Substitutions in a minibinder against a DUF3788 domain-containing protein

The starting design is a 63-residue minibinder that lays its first and third helices across the strands and loops of its target, a DUF3788 domain-containing protein. All structures and effects on binding here are computed, not measured.

Target sequence: MSYERLLNKEQKPGEEQIVKTIGENAPLWLDMRTFIEAHYDFVPEVVFFTKKYGWTIRYRKSGKTLVYLFPEAGAFSILLVLGRKEAEKAEEIKSQLNSKVRSVFENTEQLHDGRWLWIRVLSKSDVESVKLLLQSKRKSIKV

Starting design: DEIDRLLNFMDKLLEKEDMDVDSLEKLLASASSSGSESSAEYARMLRILIAYFKQVDKNFEKQ

Structure prediction before any mutation:
Amino acid sequence: MSYERLLNKEQKPGEEQIVKTIGENAPLWLDMRTFIEAHYDFVPEVVFFTKKYGWTIRYRKSGKTLVYLFPEAGAFSILLVLGRKEAEKAEEIKSQLNSKVRSVFENTEQLHDGRWLWIRVLSKSDVESVKLLLQSKRKSIKV
Amino acid sequence: DEIDRLLNFMDKLLEKEDMDVDSLEKLLASASSSGSESSAEYARMLRILIAYFKQVDKNFEKQ
Repeated sequence: MSYERLLNKEQKPGEEQIVKTIGENAPLWLDMRTFIEAHYDFVPEVVFFTKKYGWTIRYRKSGKTLVYLFPEAGAFSILLVLGRKEAEKAEEIKSQLNSKVRSVFENTEQLHDGRWLWIRVLSKSDVESVKLLLQSKRKSIKV
Repeated sequence: DEIDRLLNFMDKLLEKEDMDVDSLEKLLASASSSGSESSAEYARMLRILIAYFKQVDKNFEKQ
């Protein structure tokens, strides 16, 4: 299992292709997308990121970006950028993160007022940990 | 917010160019030779992005 991303800039993926690419872990993808869209008013856009990372679903509103989601063969990854205050909030709840996500948070250096977290989601526990980090970055508009 | 400005800057670059660290470093070299104040701010943002992409690339290889 190589976790290959959708790297062809000439072939913008649709949701059906994304779900097929992720395969058995597609329920984790749908859980994440459903959570974001139920709790936030950011708009998803399918955009090409880089040749290395490929196509992403970016949640953005009025010049503010919540998160990037990267479909992969068998999984998906997220890029979550925490500013200093957002990282301080995440520090307060880091004991609730699973060991993998907590390790990524603790081992990612804060640079120029940003901490760029790259997390591959492979389990329901990963999804729940990312939900906590999202809430540290931006307060949910629904409880 | 500085992070939102940086991400918007990045997103505009990604629309125009295939981006990787090498492409960013070429843009930085060109901007640094200009000497204008607007080129200096552009170069500063490029240096920050280069640092982040190097960090993300390193962390990606660990997972």

On binder helix 1, I3, L7, M10 and L14 cover a patch including target F49, V81 and W116, while D4 and D11 pair with basic side chains. On helix 3, binder Y52 lies along the target loop from L111 to G114, and binder V56 and F60 meet target Y53 and W118. This design is the current lead at the outset. Substituted residues always belong to the binder, and the partners they touch to the target.

The first mutant is M10K+D18E. M10 rests against target F49, Y68 and W116, and D18 forms a salt bridge with K9. The pair scores below the starting design. Lysine keeps only F49, and E18 touches K9 without the bridge. A charge probably suits this aromatic patch poorly, though either substitution could be responsible.

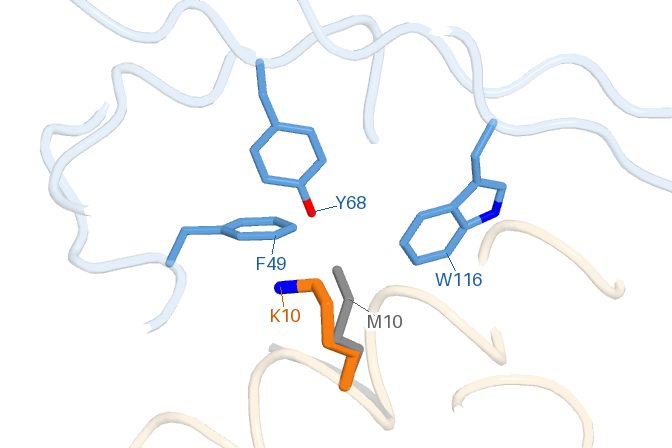
M10K with target F49, Y68 and W116, showing the old side chain in gray, the new in orange and target residues in blue. Only one of the repeated predictions is pictured each time, with dashes for its possible hydrogen bonds; the text follows the consensus of the predictions, so the two can differ.

In D11E+I48M, the original aspartate pairs with target R58 and R60 and hydrogen-bonds to Y68, while I48 leans on H112. The mutant is predicted to improve binding and becomes the current lead. E11 gives up the R60 bridge but keeps the others and lies against Y68, and M48 only grazes H112 and D113. Glutamate's extra reach may help, but neither substitution is tested alone.

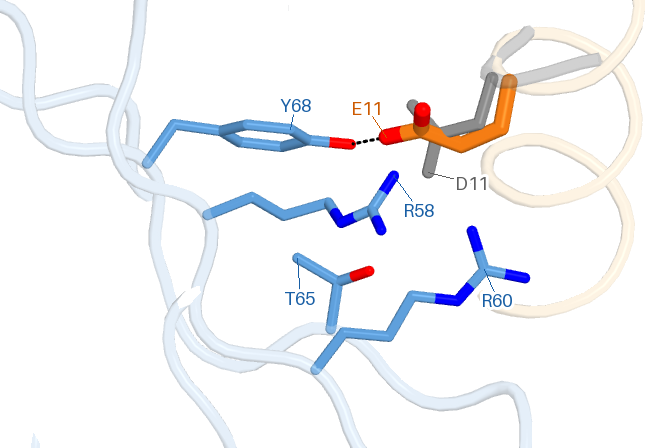
D11E with target R58, R60, T65 and Y68.

M10Q+A51V+F60L alters the methionine on target F49 and W116, an alanine near L111, and the ring set among R5, K52, Y53 and W118. The predicted loss is large. Q10 hydrogen-bonds to the F49 backbone but leaves W116, V51 adds nothing, and L60 retains only Y53 and W118. Thinner packing on both helices is the likely cost.

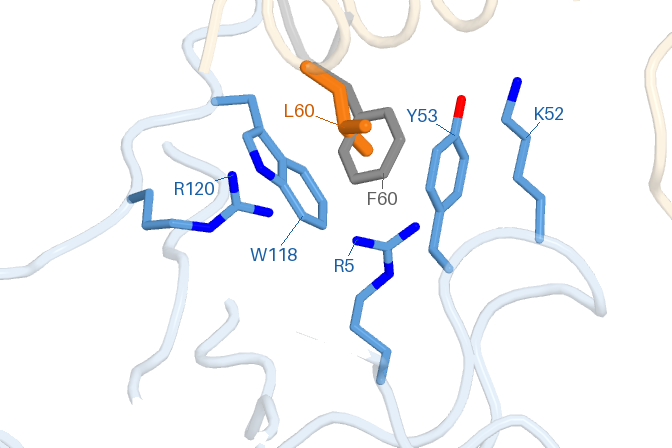
F60L with target R5, K52, Y53 and W118.

L49I+F60G changes that same ring along with a leucine touching target W116. It scores below the current lead. I49 has no lasting contact, and G60 merely brushes W118. Glycine offers no side chain to fill the site and may also loosen the helix.

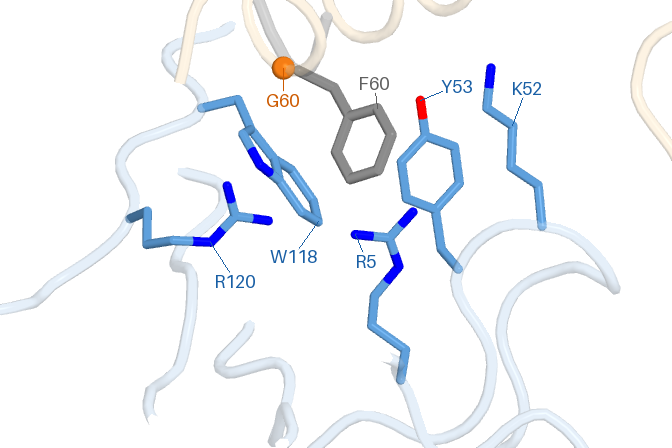
F60G with target R5, K52, Y53 and W118.

Next is A51Y+V56N+Q63M. A51 sits near target L111, V56 nestles among Y53, W116 and W118, and Q63 hydrogen-bonds to the backbone of W118 and R120. Binding is predicted to be strongly impaired. Y51 gains a hydrogen bond to E109 and N56 one to W118, but N56 leaves W116 and M63 loses the backbone bonds. A polar amide plausibly fits badly among these rings.

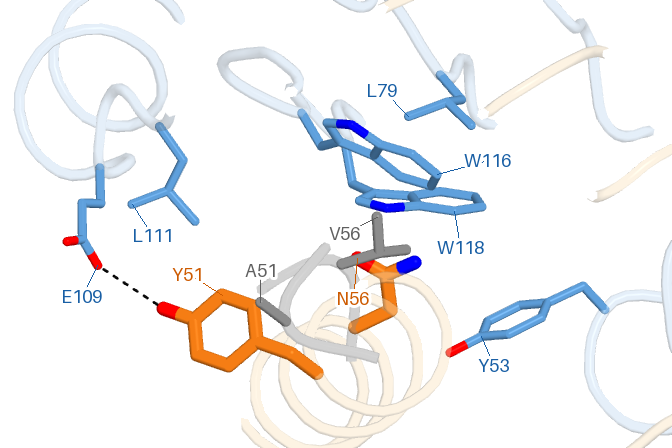
V56N and A51Y with target Y53, E109, L111, W116 and W118.

I3S+F53L replaces an isoleucine lying on target V81 and D113 and a phenylalanine against F49 and W116. It is predicted to be harmless, with no gain to carry forward. Both new residues only skim those partners, which suggests that close packing at these positions is dispensable.

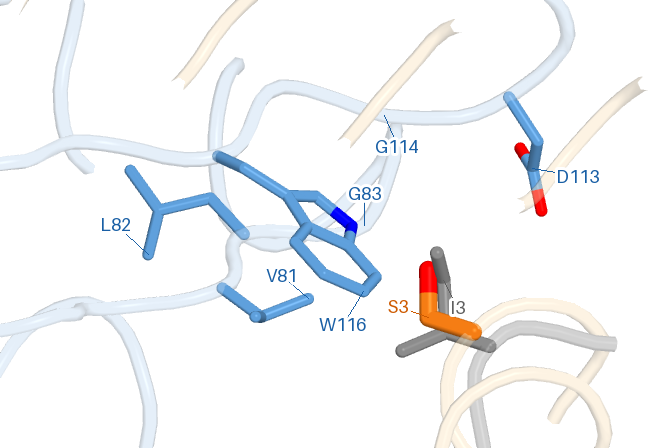
I3S with target V81, L82, G83 and D113.

F53H+N59T+F60Q changes both of those helix 3 phenylalanines, plus N59, which hydrogen-bonds to target T108 and the W116 backbone. It scores far below the current lead. H53 shifts to target Y53, T59 trades its hydrogen bonds for contact with W118, and Q60 loses R5 and K52. Since binder position 53 tolerates leucine, suspicion falls more on 59 and 60, although histidine may carry its own cost.

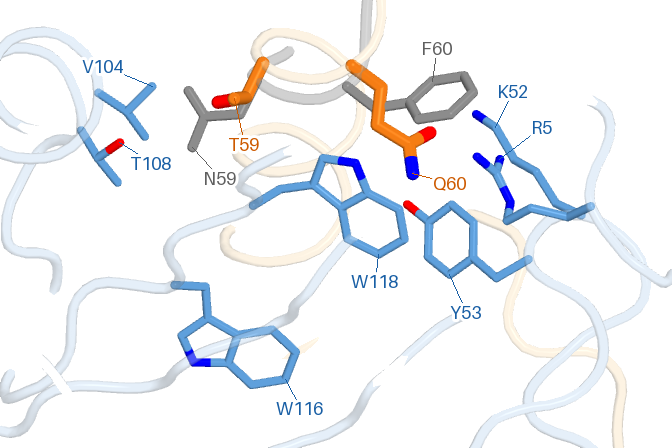
F60Q and N59T with target R5, K52, Y53, T108 and W118.

In L7K+Y52Q+E61T, the leucine covers target V81 and W116, and the glutamate pairs with K52. The tyrosine lies against L111, G114 and W116 and hydrogen-bonds to the backbone of D113 and G114. The result is a large predicted loss. The binder cannot be placed reliably, so new contacts are unknown, though removing hydrophobic cover from W116 is a reasonable suspect.

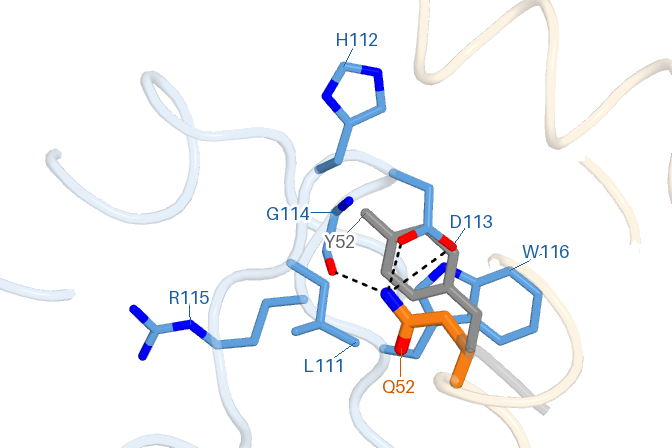
Y52Q with target L111, D113, G114 and W116.

D18T+Y52K+F60Y revisits that tyrosine, the aspartate paired with target K9, and the ring beside W118. It is predicted to be very harmful. Y60 keeps the phenylalanine's partners and adds a hydrogen bond to R5, and T18 hydrogen-bonds to K9. The new lysine forms a salt bridge with D113 but leaves L111, hinting that a charge pair cannot replace the tyrosine ring.

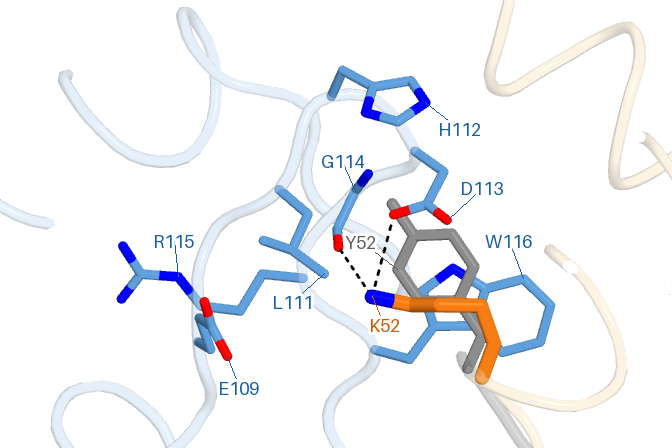
Y52K with target L111, D113, G114 and W116.

I3L+L7I+Y52R swaps the residues over target V81 for their isomers and replaces the tyrosine bonded to the target loop. This mutant scores below the current lead. L3 keeps only V81 and I7 only W116. R52 still reaches L111 and W116, but without the backbone hydrogen bonds. Those bonds may matter, as may side-chain shape on helix 1.

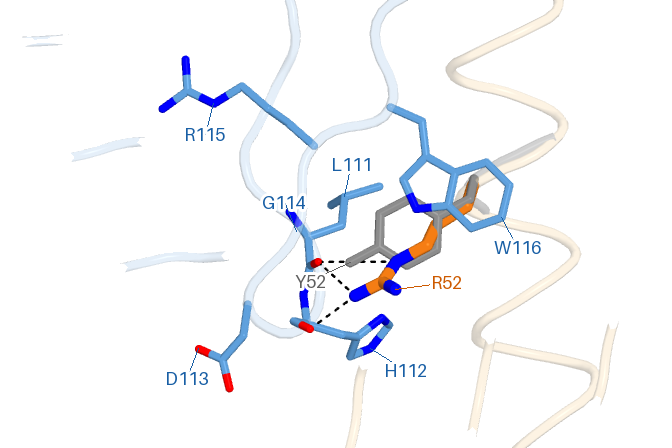
Y52R with target L111, D113, G114 and W116.

Y52R+D57L+F60D removes the rings beside target W116 and W118, together with D57, which pairs with K52 and hydrogen-bonds to Y53. It is predicted to impair binding. R52 now forms a salt bridge with D113, and D60 with R5 and R120, but D60 also approaches the like-charged E72, and L57 merely touches K52. The new charge pairs apparently do not repay what is removed.

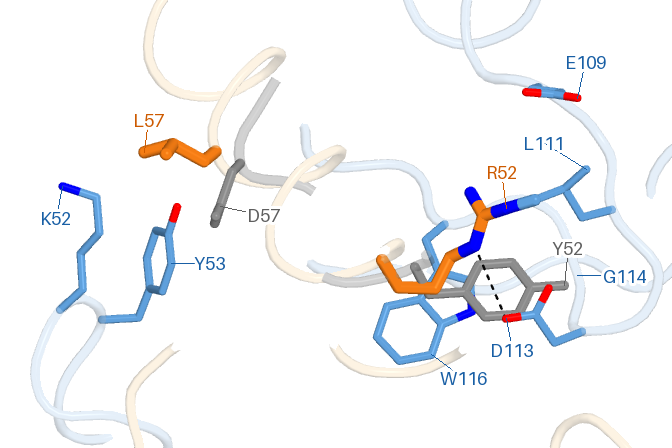
Y52R and D57L with target K52, Y53, L111, D113 and W116.

E2D+I3E+L7Y acts on helix 1, where E2 lies near target D113, I3 on V81 and D113, and L7 on V81 and W116. A large predicted loss follows. D2 stays near D113, E3 hydrogen-bonds to the G83 backbone but approaches E86, and Y7 loses W116. Charge repulsion and an oversized ring could both contribute.

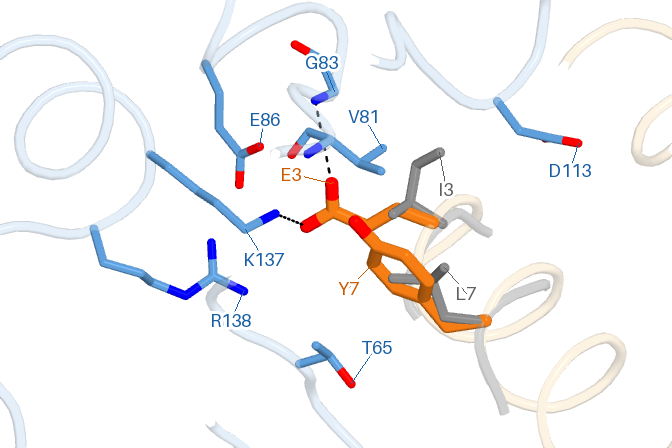
I3E and L7Y with target V81, G83, E86 and D113.

L6A+L49Q+N59K changes residues that all meet target W116: L6 lightly, L49 through packing and N59 through a hydrogen bond to its backbone. The mutant scores far below the current lead. No dependable placement emerges, so contacts cannot explain the result.

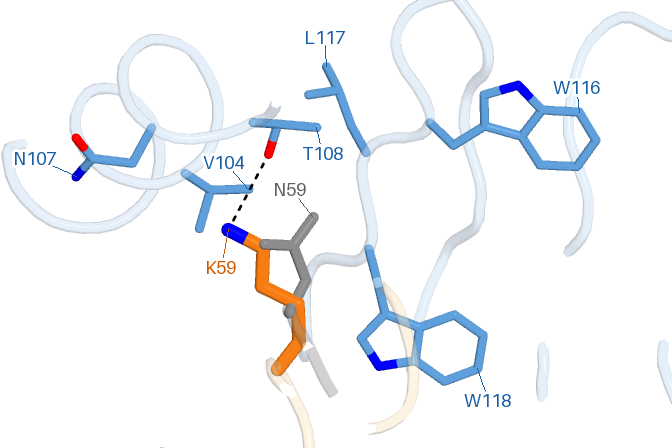
N59K with target V104, T108, W116 and W118.

D57S+Q63K replaces the aspartate holding target K52 and Y53 and the glutamine bonded to the backbone of W118 and R120. The pair is predicted to be very harmful. S57 makes just a hydrogen bond to K52, K63 finds no stable partner, and binder N59 loses its hydrogen bonds too. These polar contacts may together anchor the binder's C-terminal end.

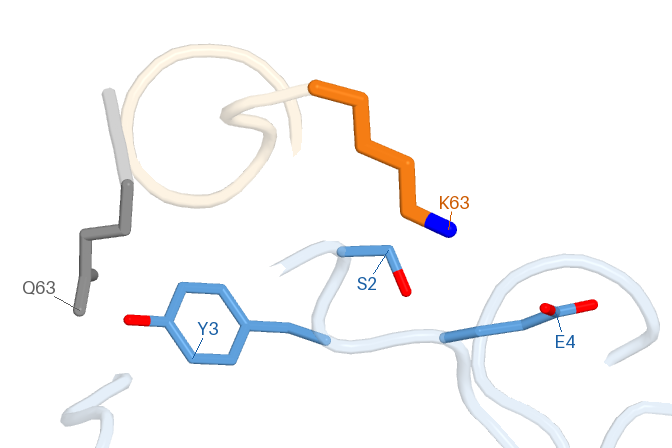
Q63K with target S2, Y3 and E4, the old binder laid onto the new pose.

In E2Q+I3V+M10L, the original residues touch target D113, V81 and, through the methionine, F49 and W116. The outcome is a predicted loss. Q2 removes the like-charge pairing with D113, but V3 keeps only V81 and L10 only F49. Like lysine and glutamine, leucine at position 10 misses W116, so methionine's long, flexible, nonpolar chain may be what spans this patch.

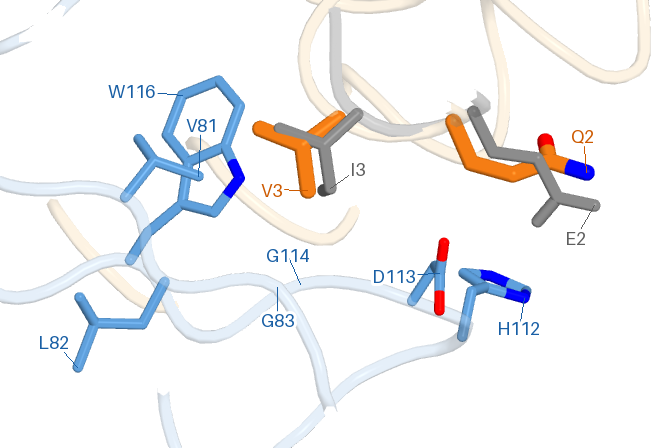
I3V and E2Q with target V81, H112 and D113.

D20N+V56I+N59Q involves a loop aspartate with no regular partner, the valine among target Y53, W116 and W118, and the asparagine bonded to T108 and W116. It scores above the current lead and takes its place. N20 stays free, and I56 meets the same rings with a larger side chain. Q59 keeps the asparagine's bonds, adds one to the W118 backbone and lies against V104, L117 and W118. The longer amide looks the likeliest contributor, but its share cannot be separated.

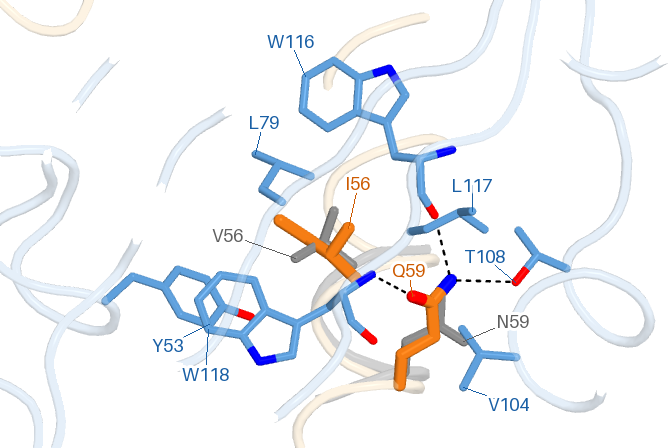
N59Q and V56I with target Y53, V104, T108, W116, L117 and W118.

D1S+A51D changes the free N-terminal residue and the alanine grazing target L111. It scores about level with the current lead and is not kept. S1 remains unengaged, while D51 touches and hydrogen-bonds to H112. That bond perhaps only repays the cost of taking water away from the carboxylate.

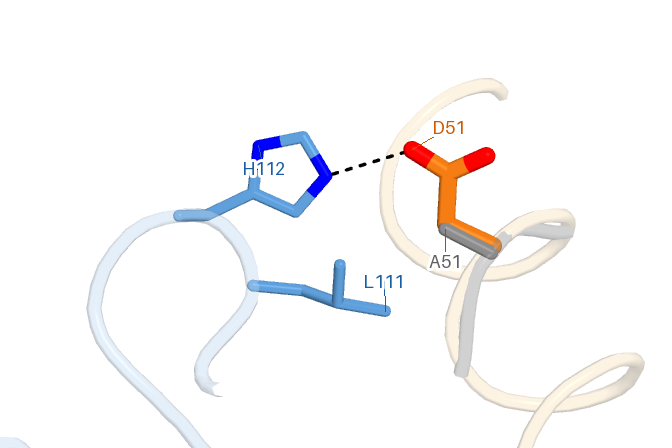
A51D with target L111 and H112.

Y52L+D57N+F60A alters the tyrosine on target L111, G114 and W116, the aspartate paired with K52, and the ring reaching from R5 to W118. It is predicted to be harmful. L52 retains only W116, N57 keeps the Y53 hydrogen bond without the salt bridge, and A60 loses R5 and K52. Each site keeps only part of its grip, which probably adds up.

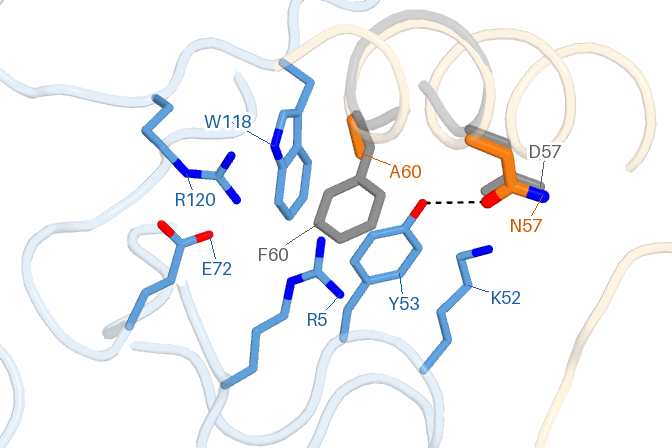
F60A and D57N with target R5, K52, Y53 and W118.

L14M+A51D replaces the leucine on target F49 and, again, the alanine near L111. The pair is predicted to be harmless, and the current lead stays. M14 still covers F49, and D51 again bonds to H112. Either nonpolar chain seems adequate at binder position 14.

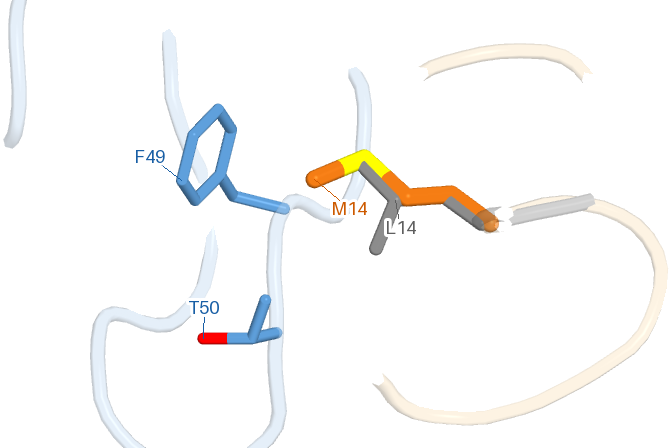
L14M with target F49 and T50.

The best design overall carries D11E+D20N+I48M+V56I+N59Q. It scores far above the start, and its interface is predicted with confidence.

Final design: DEIDRLLNFMEKLLEKEDMNVDSLEKLLASASSSGSESSAEYARMLRMLIAYFKQIDKQFEKQ

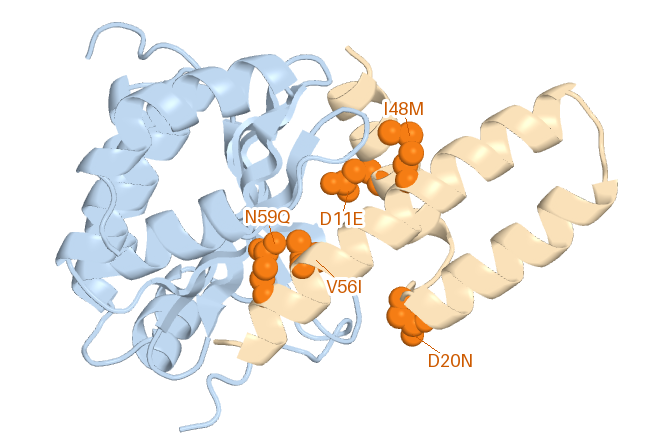
The final complex, with the target pale blue, the binder pale orange and side chains that differ from the start as orange spheres.

The predictions favor a binder that covers the target's aromatic surface at F49, Y53, W116 and W118, though every mutant combines substitutions and individual roles remain inferences. On the binder, that means leucine at 7 and 49, methionine at 10, a branched hydrophobic residue such as isoleucine at 56, phenylalanine at 60, and a tyrosine at 52 that both packs and bonds to the target loop. Around this core they favor acids at 11 and 57, facing target R58 and K52, and glutamines at 59 and 63 that reach the target backbone from W116 to R120.

Binder positions 1, 3, 14, 51 and 53 tolerate at least some change. The predictions argue against putting charged or polar groups into the hydrophobic core, replacing the rings at 52 and 60 even in exchange for salt bridges, adding acids beside target E72 or E86, and giving up the amides that hold the target's backbone.